Designing an antibody Fv against Pantoea DsrB

The site on the Pantoea protein DsrB posed a mixed chemical problem. Its strands carried aromatic and aliphatic side chains, which favor burial, among acidic groups that are costly to take out of water without a polar partner. A binder had to accommodate both on one surface.

Target sequence: MKVNDRVSVKTDGGPRRTGNILAMEPFNEGTMFLVALEDYPLGIWFFNETNQPDGIFVEPCQDS

Starting Fv: VH: QVQLVQSGAEVKKPGSSVKVSCKASGYTFPYSMTSWVRQAPGQGLEYLGIIMPLVDLKNYNEKFKGRVTITADKSTSTAYMELSSLRSEDTAVYYCARDDRVGNTRWTRGGVWGQGTMVTVSS VL: DVVMTQSPLSLPVTLGQPASISCRSSQSLPPDPGLSNLYWFQQRPGQSPRRLIYEVSKRDSGVPDRFSGSGSGTDFTLKISRVEAEDVGVYYCMQGLKDPYTFGQGTKLEIK

Here is the predicted structure of the unmutated complex.
Amino acid sequence: MKVNDRVSVKTDGGPRRTGNILAMEPFNEGTMFLVALEDYPLGIWFFNETNQPDGIFVEPCQDS
Amino acid sequence: QVQLVQSGAEVKKPGSSVKVSCKASGYTFPYSMTSWVRQAPGQGLEYLGIIMPLVDLKNYNEKFKGRVTITADKSTSTAYMELSSLRSEDTAVYYCARDDRVGNTRWTRGGVWGQGTMVTVSS
Amino acid sequence: DVVMTQSPLSLPVTLGQPASISCRSSQSLPPDPGLSNLYWFQQRPGQSPRRLIYEVSKRDSGVPDRFSGSGSGTDFTLKISRVEAEDVGVYYCMQGLKDPYTFGQGTKLEIK
Repeated sequence: MKVNDRVSVKTDGGPRRTGNILAMEPFNEGTMFLVALEDYPLGIWFFNETNQPDGIFVEPCQDS
Repeated sequence: QVQLVQSGAEVKKPGSSVKVSCKASGYTFPYSMTSWVRQAPGQGLEYLGIIMPLVDLKNYNEKFKGRVTITADKSTSTAYMELSSLRSEDTAVYYCARDDRVGNTRWTRGGVWGQGTMVTVSS
Repeated sequence: DVVMTQSPLSLPVTLGQPASISCRSSQSLPPDPGLSNLYWFQQRPGQSPRRLIYEVSKRDSGVPDRFSGSGSGTDFTLKISRVEAEDVGVYYCMQGLKDPYTFGQGTKLEIK
């Protein structure tokens, strides 16, 4: 995944949303993604945890 | 230790401008959002705007009709807020704050506020 | 603008007793808990504000567990299970959904 990619994000108890990656910050334990959503244009941070499948919040959008 | 240190108090005349600085330490400044909030004497809090320095994304409270400008210098880890065409109603303590918006529970950056900068506009 | 309305505006409490502060938004905040932009701040006398709660119910680092947040839609609550002397100050809710972000009027918590 890279900046400007369209992504699907998992929310905490809500439906998945689509947005665009504005920024990425790597850590040893995973990657933070700043994702712009329709009603949050400055973005919200989501974290994908390394080696934790249930800790993956940001995924590439699949074309149908 | 994470902290935000603001520039000192200022006394200004109506119609002039003020630029308040906010120097960050103890964290990766460009990756965090910095917001600006003010508090008039004896009053509540009022939001001015926010910047995400890494990508230079900004948003302003339209109440200030283009009088506010928020910038950042990534090389010095410093955010700035400039308010122009000052009025006596702009007399307030001005705060900067780290204000990241986080959508999942496993990783968050804590909120932190600067000590405040008193700006007095003498009429 | 989204109007945030706090109740009560003045809250005298006996030490060791619970306290509850209400915040109502003029518009429904997102039903999505992980995207709810409802915050609580504490401002002790003579100090800068301090963030207590983000995303309705999540405590910031270093915030004692006697503070809890709850709510959804338009109605939100901050609770202090056992008030301590250090809890004296003004408490603000804030919404971060719609520009401009807006605060409630503040609730002054005092020890009676």

Every structure and every judgment of binding here came from computation, not experiment. The prefixes H: and L: mark the binder's heavy and light chains, and residues without a prefix belong to the target. Numbering is sequential along each chain and follows no antibody scheme. Each variant was made from the best design so far, called the parent, and its edits were kept only if it outperformed that parent.

Variant 1. H:Y31M, H:M52W and L:D32N together underperformed the parent in silico by a wide margin. In the parent, H:Y31 lay against E25 and W45, H:M52 touched L34, and L:D32 hydrogen-bonded to T11. The variant could not be placed reliably, so its contacts were unknown. Losing an aromatic ring beside W45 or crowding L34 may have hurt, but neither change was tested alone.

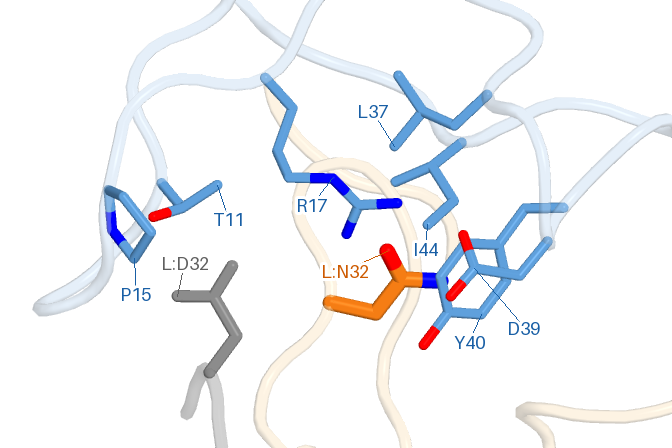
L:D32N overlaid on the parent's pose near T11, R17 and Y40, with the old side chain gray, the new one orange and target residues blue. The close-ups each come from a single predicted structure, whose polar contacts are dashed; some don't hold up in repeat predictions, and the text doesn't count them.

Variant 2. Pairing H:V55Y with L:P30M gave a design that underperformed in silico. H:V55 had only grazed L22 and A23, as L:P30 had Y40, and no dependable pose emerged for their replacements. Light contact need not mean spare room: tyrosine may have been too large, or removing proline may have loosened the light-chain loop.

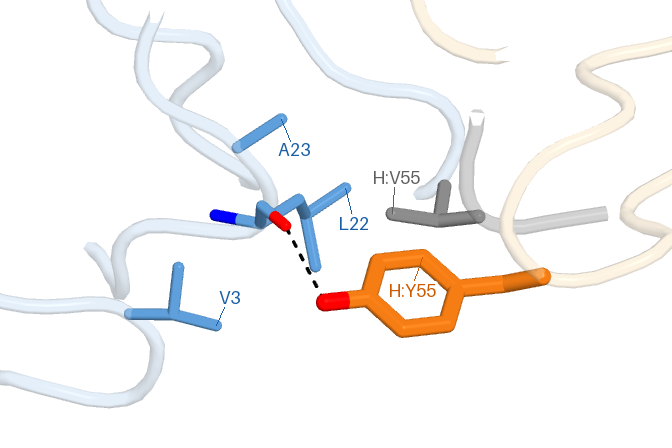
H:V55Y beside V3, L22 and A23.

Variant 3. With H:L57I and H:V102E, the design roughly matched the parent in silico. Isoleucine only brushed L22 and L42, where leucine had rested firmly, while glutamate remained as marginal to I44 and W45 as valine had been. A new hydrogen bond from H:D100 to W45 may have offset the looser packing.

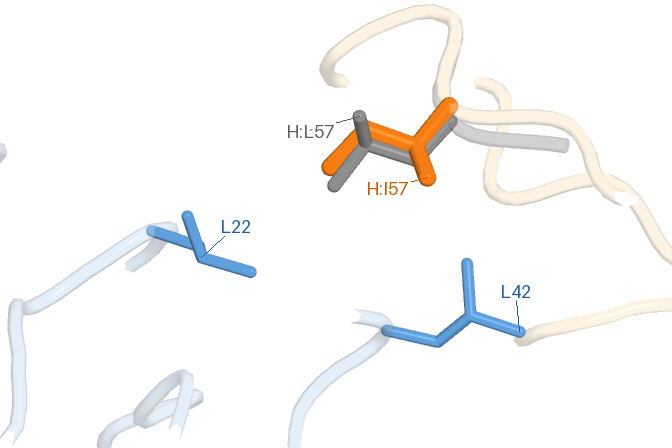
H:L57I with L22 and L42.

Variant 4. H:V55L and H:V102K underperformed heavily in silico. Both valines had made only glancing contacts, H:V55 with L22 and A23, and H:V102 with I44 and W45. Those contacts did not explain so large a loss, and the variant had no trustworthy pose to inspect.

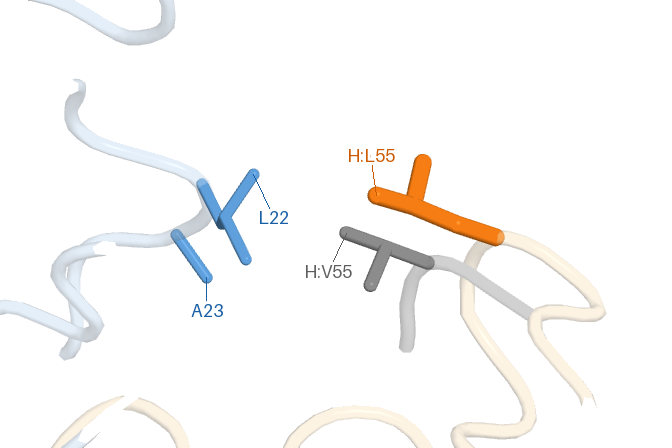
H:V55L overlaid on the parent's pose near L22 and A23.

Variant 5. The combination of H:I50L and H:G103P greatly underperformed in silico. H:I50 had scarcely reached L42, but H:G103, in the third heavy-chain loop (CDR-H3), had shared a backbone hydrogen bond with W45. Proline lacks an amide hydrogen and restricts backbone shape, so it plausibly disrupted that pairing, although the new pose was too uncertain to show this.

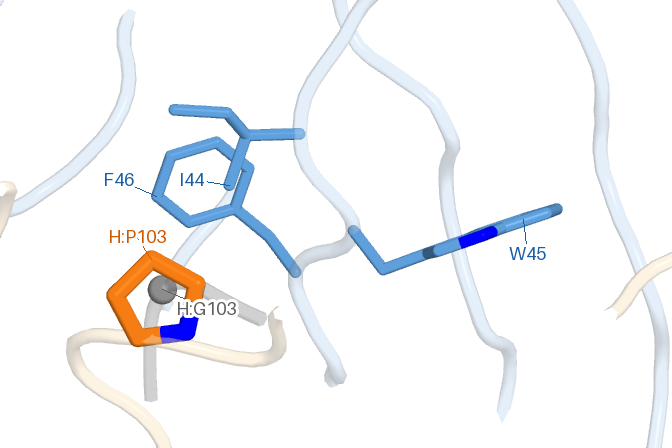
H:G103P alongside I44, W45 and F46.

Variant 6. Carrying H:N104W and H:W107F, this design underperformed the parent in silico. H:N104 had contacted F46, F47 and F57 and hydrogen-bonded to the F47 backbone, whereas tryptophan kept only F57. H:F107 retained F47 and exchanged E29 for M32. The losses at H:104 seemed the likelier cause, suggesting that aromatic neighbors did not make that position suitable for a large ring.

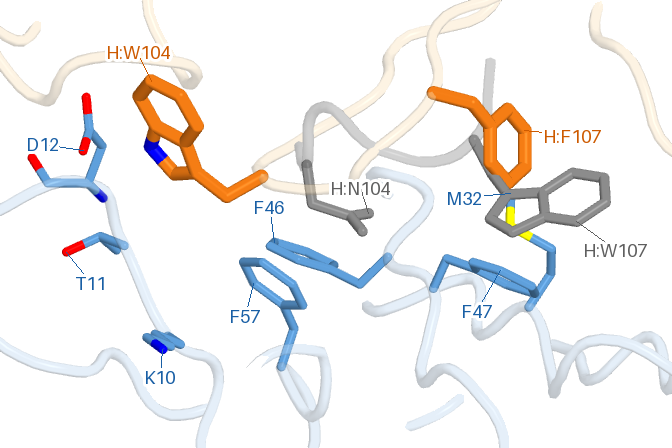
H:N104W and H:W107F among M32, F46, F47 and F57.

Variant 7. H:M52L, L:D32Y and L:P33I jointly underperformed in silico. They replaced a flexible methionine against L34, an aspartate hydrogen-bonded to T11, and a proline that skimmed D12 and G14. A lost polar contact or an altered loop shape could have been responsible, but the model gave no reliable placement to distinguish them.

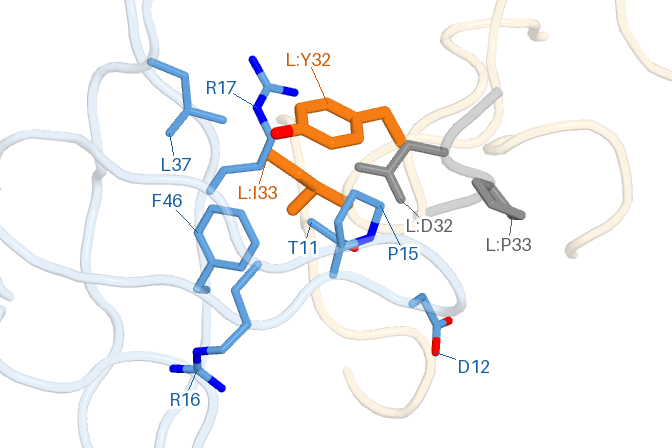
L:P33I and L:D32Y overlaid on the parent's pose near T11, D12 and R17.

Variant 8. Combining H:V55Y, L:P30F and L:L35T made the design underperform sharply in silico. The first two positions had been peripheral, but L:L35 had nestled against T11, Y40 and I44, with its backbone hydrogen-bonded to Y40. The shorter, more polar threonine may have covered that patch poorly. The pose was unresolved, and the two added rings were also possible causes.

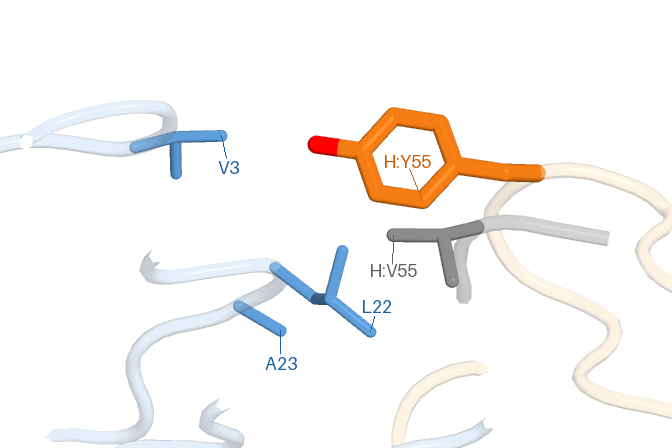
H:V55Y overlaid on the parent's pose beside V3, L22 and A23.

Variant 9. H:D100F, L:D32A and L:G34R underperformed by a large margin in silico. Previously H:D100 had touched W45, L:D32 had hydrogen-bonded to T11, and L:G34 had paired with the D12 backbone. No convincing complex was predicted afterward. Alanine offers no side-chain hydrogen bond, and arginine cannot adopt every backbone shape open to glycine, so the light-chain loop may have lost its fit.

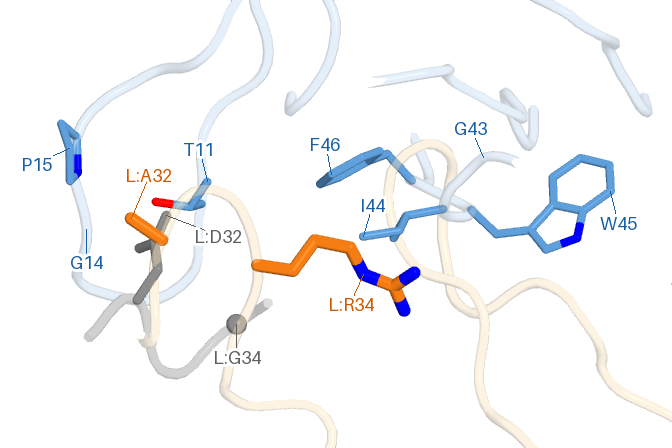
L:D32A and L:G34R overlaid on the parent's pose near T11, G14 and I44.

Variant 10. H:L57K and L:L97R outperformed the parent in silico, and both were carried forward. Lysine preserved the contacts with L22 and L42, presumably through its hydrocarbon stem. L:97 traded packing against Y40 for a salt bridge with D39, and H:L54 gained contact with W45. The new charge pair was a plausible source of the gain, though the edits were not separated.

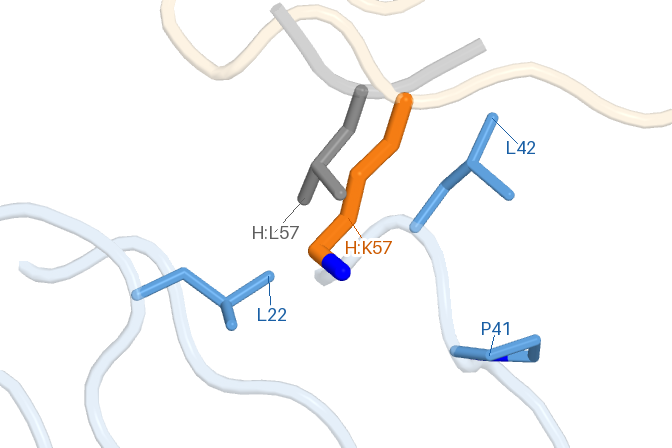
H:L57K with L22, P41 and L42.

Variant 11. H:N104S, H:W107F and H:G111Y left the design about level with its new parent in silico. Serine kept the hydrogen bond to the F47 backbone and the contacts with F47 and F57, but lost F46. Phenylalanine covered M32 and F47 as tryptophan had, and H:Y111 found no stable partner. Elsewhere, H:D100 replaced H:L54 against W45, and H:I50 left L42. The main interactions survived, consistent with the unchanged outcome.

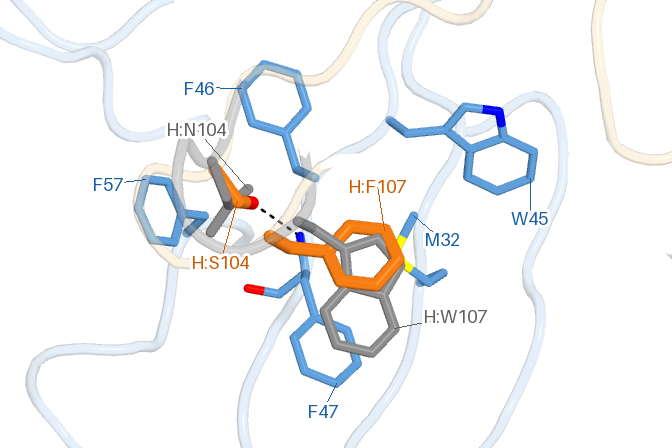
H:N104S and H:W107F near M32, F46, F47 and F57.

Variant 12. The design with H:L54I, H:G103V and H:G111H outperformed in silico and became the parent. H:V103 retained the backbone hydrogen bond with W45 and added side-chain contact with F46. H:I54 withdrew from W45 and only grazed A23, while H:H111 made no lasting contact. H:D100 and H:R109 settled against W45, but H:I50 lost L42, and H:N104 lost both F46 and its bond to F47. Adding a small hydrophobic group while preserving backbone pairing may have outweighed those losses, although valine was not tested alone.

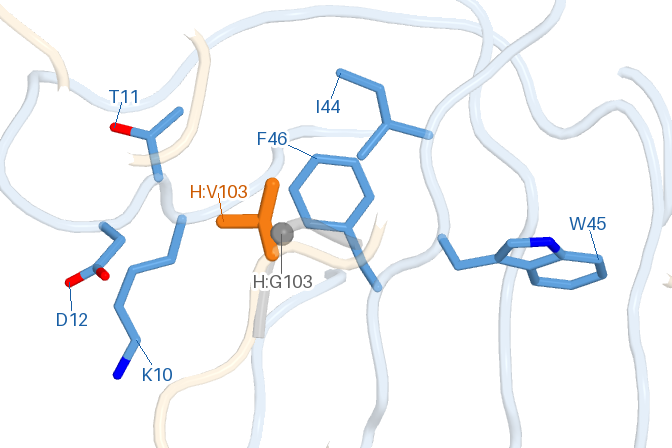
H:G103V beside I44, W45 and F46.

Variant 13. H:K57W with H:R101V underperformed severely in silico. H:K57 had lain across L22 and L42, and H:R101 had contacted I44 while pairing with the W45 backbone. Without a credible new pose, the cause remained open: tryptophan might have been too bulky, or valine too short to cover I44.

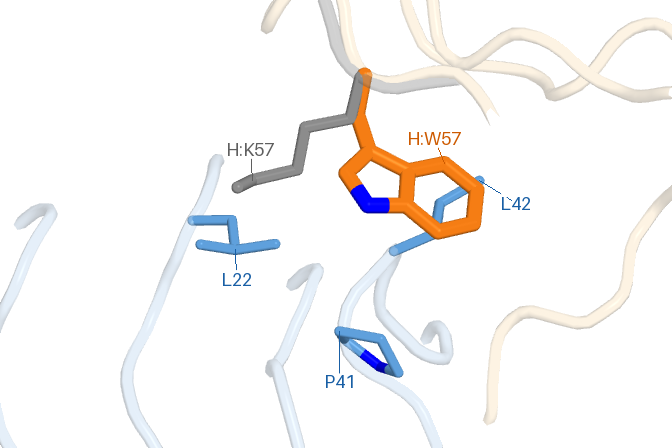
H:K57W overlaid on the parent's pose near L22, P41 and L42.

Variant 14. Together, H:V55Y, L:S36R and L:K58S greatly underperformed in silico. Tyrosine kept valine's contact with L22 and added a hydrogen bond to its backbone, while L:36 stayed unengaged. However, L:K58S removed a salt bridge with D12. H:M52 and H:V102 also lost W45, and H:Y31 lost E25. New contacts with P41, L42 and F57 apparently could not compensate.

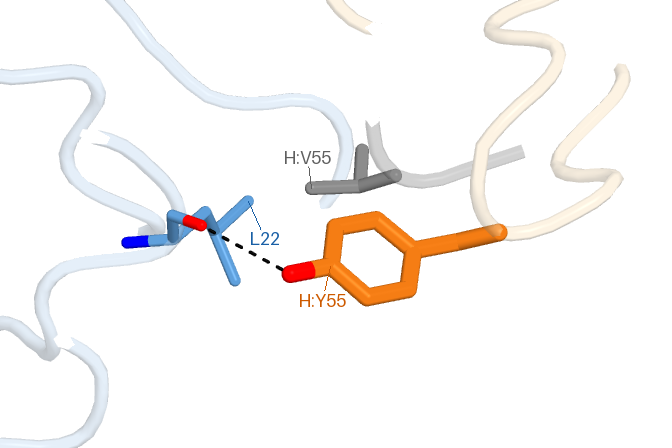
H:V55Y next to L22.

Variant 15. H:K57V, H:D100V and L:L35W produced a design that underperformed by a wide margin in silico. Tryptophan kept Y40 and I44 and reached T11, R17 and L37, though the backbone bond to Y40 disappeared. H:V57 held L42 but lost L22, and H:V100 no longer met the target. H:M52 and H:R109 both left W45, and the H:R109 salt bridge with E25 broke, although H:Y31 gained a hydrogen bond to E25. Broader light-chain contact seemed a poor exchange for the packing around W45.

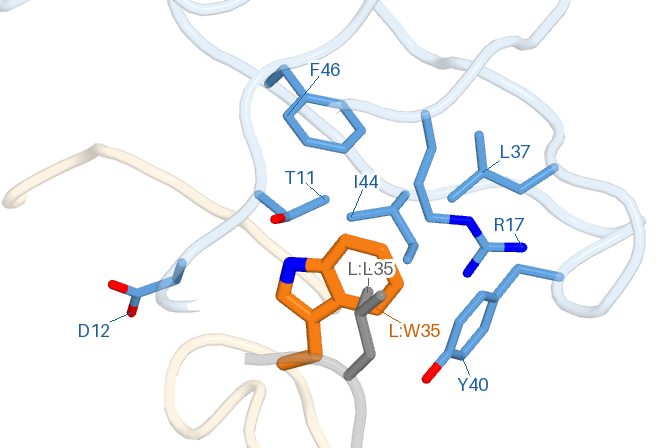
L:L35W among T11, R17, L37, Y40 and I44.

Variant 16. With H:Y31R and L:S36L, the design underperformed in silico. Arginine still lay against E25 and W45, but the backbone hydrogen bond from H:31 to W45 gave way to a bond with the M24 backbone. L:36 again made no consistent contact, and L:L35 gained T11. No salt bridge formed between H:R31 and E25, suggesting that a nearby acid was not enough to make arginine a good substitute for tyrosine.

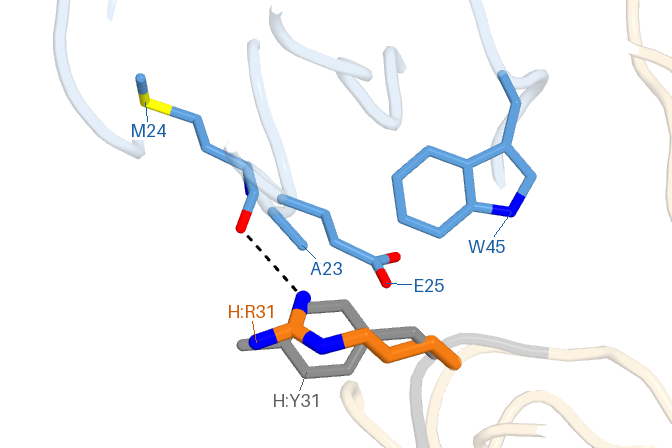
H:Y31R near A23, M24, E25 and W45.

Variant 17. H:M33Q, H:K57M and H:T105R performed about as well as the parent in silico. Glutamine exchanged packing against L42 for hydrogen bonds to the L42 and G43 backbones, while H:M57 kept L42 but lost L22. H:105, formerly just grazing D12, now formed a salt bridge with E49 and touched F57. L:L35 lost its backbone bond to Y40. The polar gains may simply have balanced these losses and the cost of shedding water.

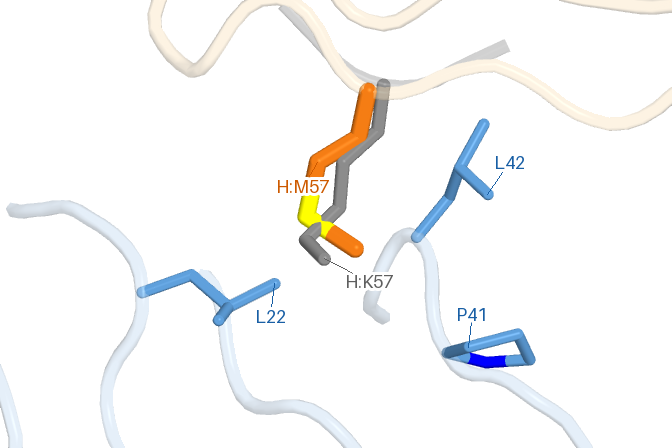
H:K57M with L22, P41 and L42.

Variant 18. H:N104S and H:W107K outperformed the parent in silico and were kept. H:W107 had contacted E29, F47 and E49, with a hydrogen bond to E49. Lysine instead ran along F27, M32 and F47 and formed a salt bridge with E29. H:104 shifted from F57 to F47, and H:V103 gained a backbone bond with F47, while H:R109 lost W45 and L:L35 lost its bond to Y40. Lysine's nonpolar stem and charged tip appeared to suit this mixed patch. Serine may also have helped, since its neutral showing in variant 11 involved another parent and other edits.

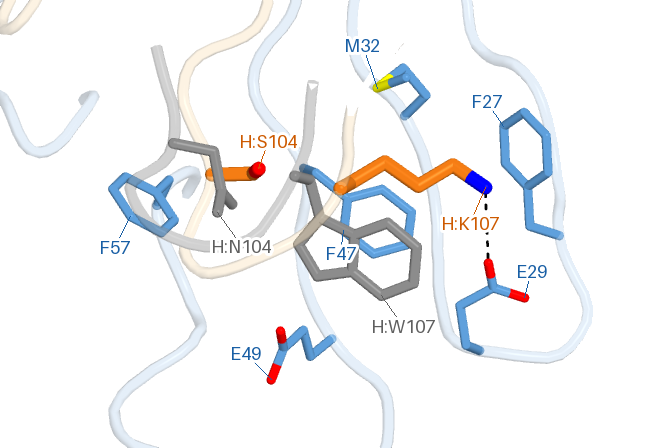
H:W107K and H:N104S among F27, E29, M32, F47, E49 and F57.

Variant 18 was the best design overall and far outperformed the starting Fv in silico, with a confidently predicted interface. It carried H:L54I, H:L57K, H:G103V, H:N104S, H:W107K, H:G111H and L:L97R.

Final Fv: VH: QVQLVQSGAEVKKPGSSVKVSCKASGYTFPYSMTSWVRQAPGQGLEYLGIIMPIVDKKNYNEKFKGRVTITADKSTSTAYMELSSLRSEDTAVYYCARDDRVVSTRKTRGHVWGQGTMVTVSS VL: DVVMTQSPLSLPVTLGQPASISCRSSQSLPPDPGLSNLYWFQQRPGQSPRRLIYEVSKRDSGVPDRFSGSGSGTDFTLKISRVEAEDVGVYYCMQGRKDPYTFGQGTKLEIK

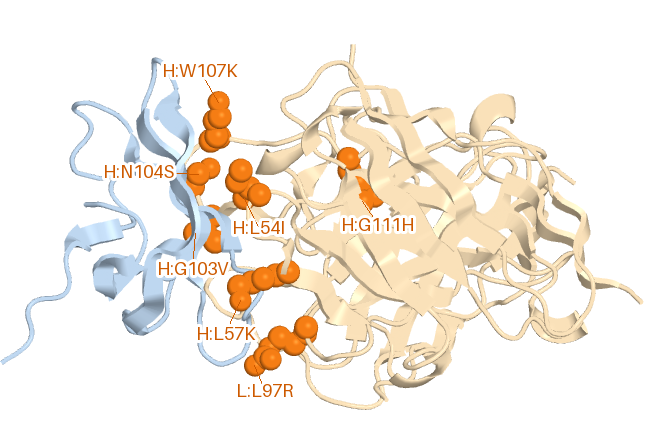
The whole final complex, with the target pale blue, the binder pale orange and side chains that differ from the start as orange spheres.

The predictions favored a binder whose CDR-H3 paired with the target strand from I44 to F47. H:R101 and H:V103 supplied the backbone hydrogen bonds, with a small hydrophobic side chain at H:103 covering F46 and F57 and a small polar one at H:104. W45 was surrounded by the aromatic H:Y31, the flexible H:M52, and the compact H:D100 and H:V102.

Around that center, the predictions favored long, positively charged side chains that reached acids: H:R106 to E49, H:K107 to E29 and H:R109 to E25. The bridges from L:R97 to D39 and L:K58 to D12 were less certain, as neither appeared in the final model. Valine at H:55 and a long stem at H:57 covered L22, with H:57 and H:M33 also meeting L42. In the light chain, the acidic L:D32 ended up paired with R17 and Y40, despite lying close to D39, while the nonpolar L:P33 and L:L35 covered I44.

The predictions disfavored variants with proline at H:103, tryptophan at H:104, larger residues at H:55, or replacements at H:Y31, H:M52, H:D100, H:R101, L:D32 or L:L35. Because every variant combined edits, these cautions were inferences about individual positions. Overall, the models favored adding charge pairs and modest packing while keeping the backbone pairing and the cover over W45.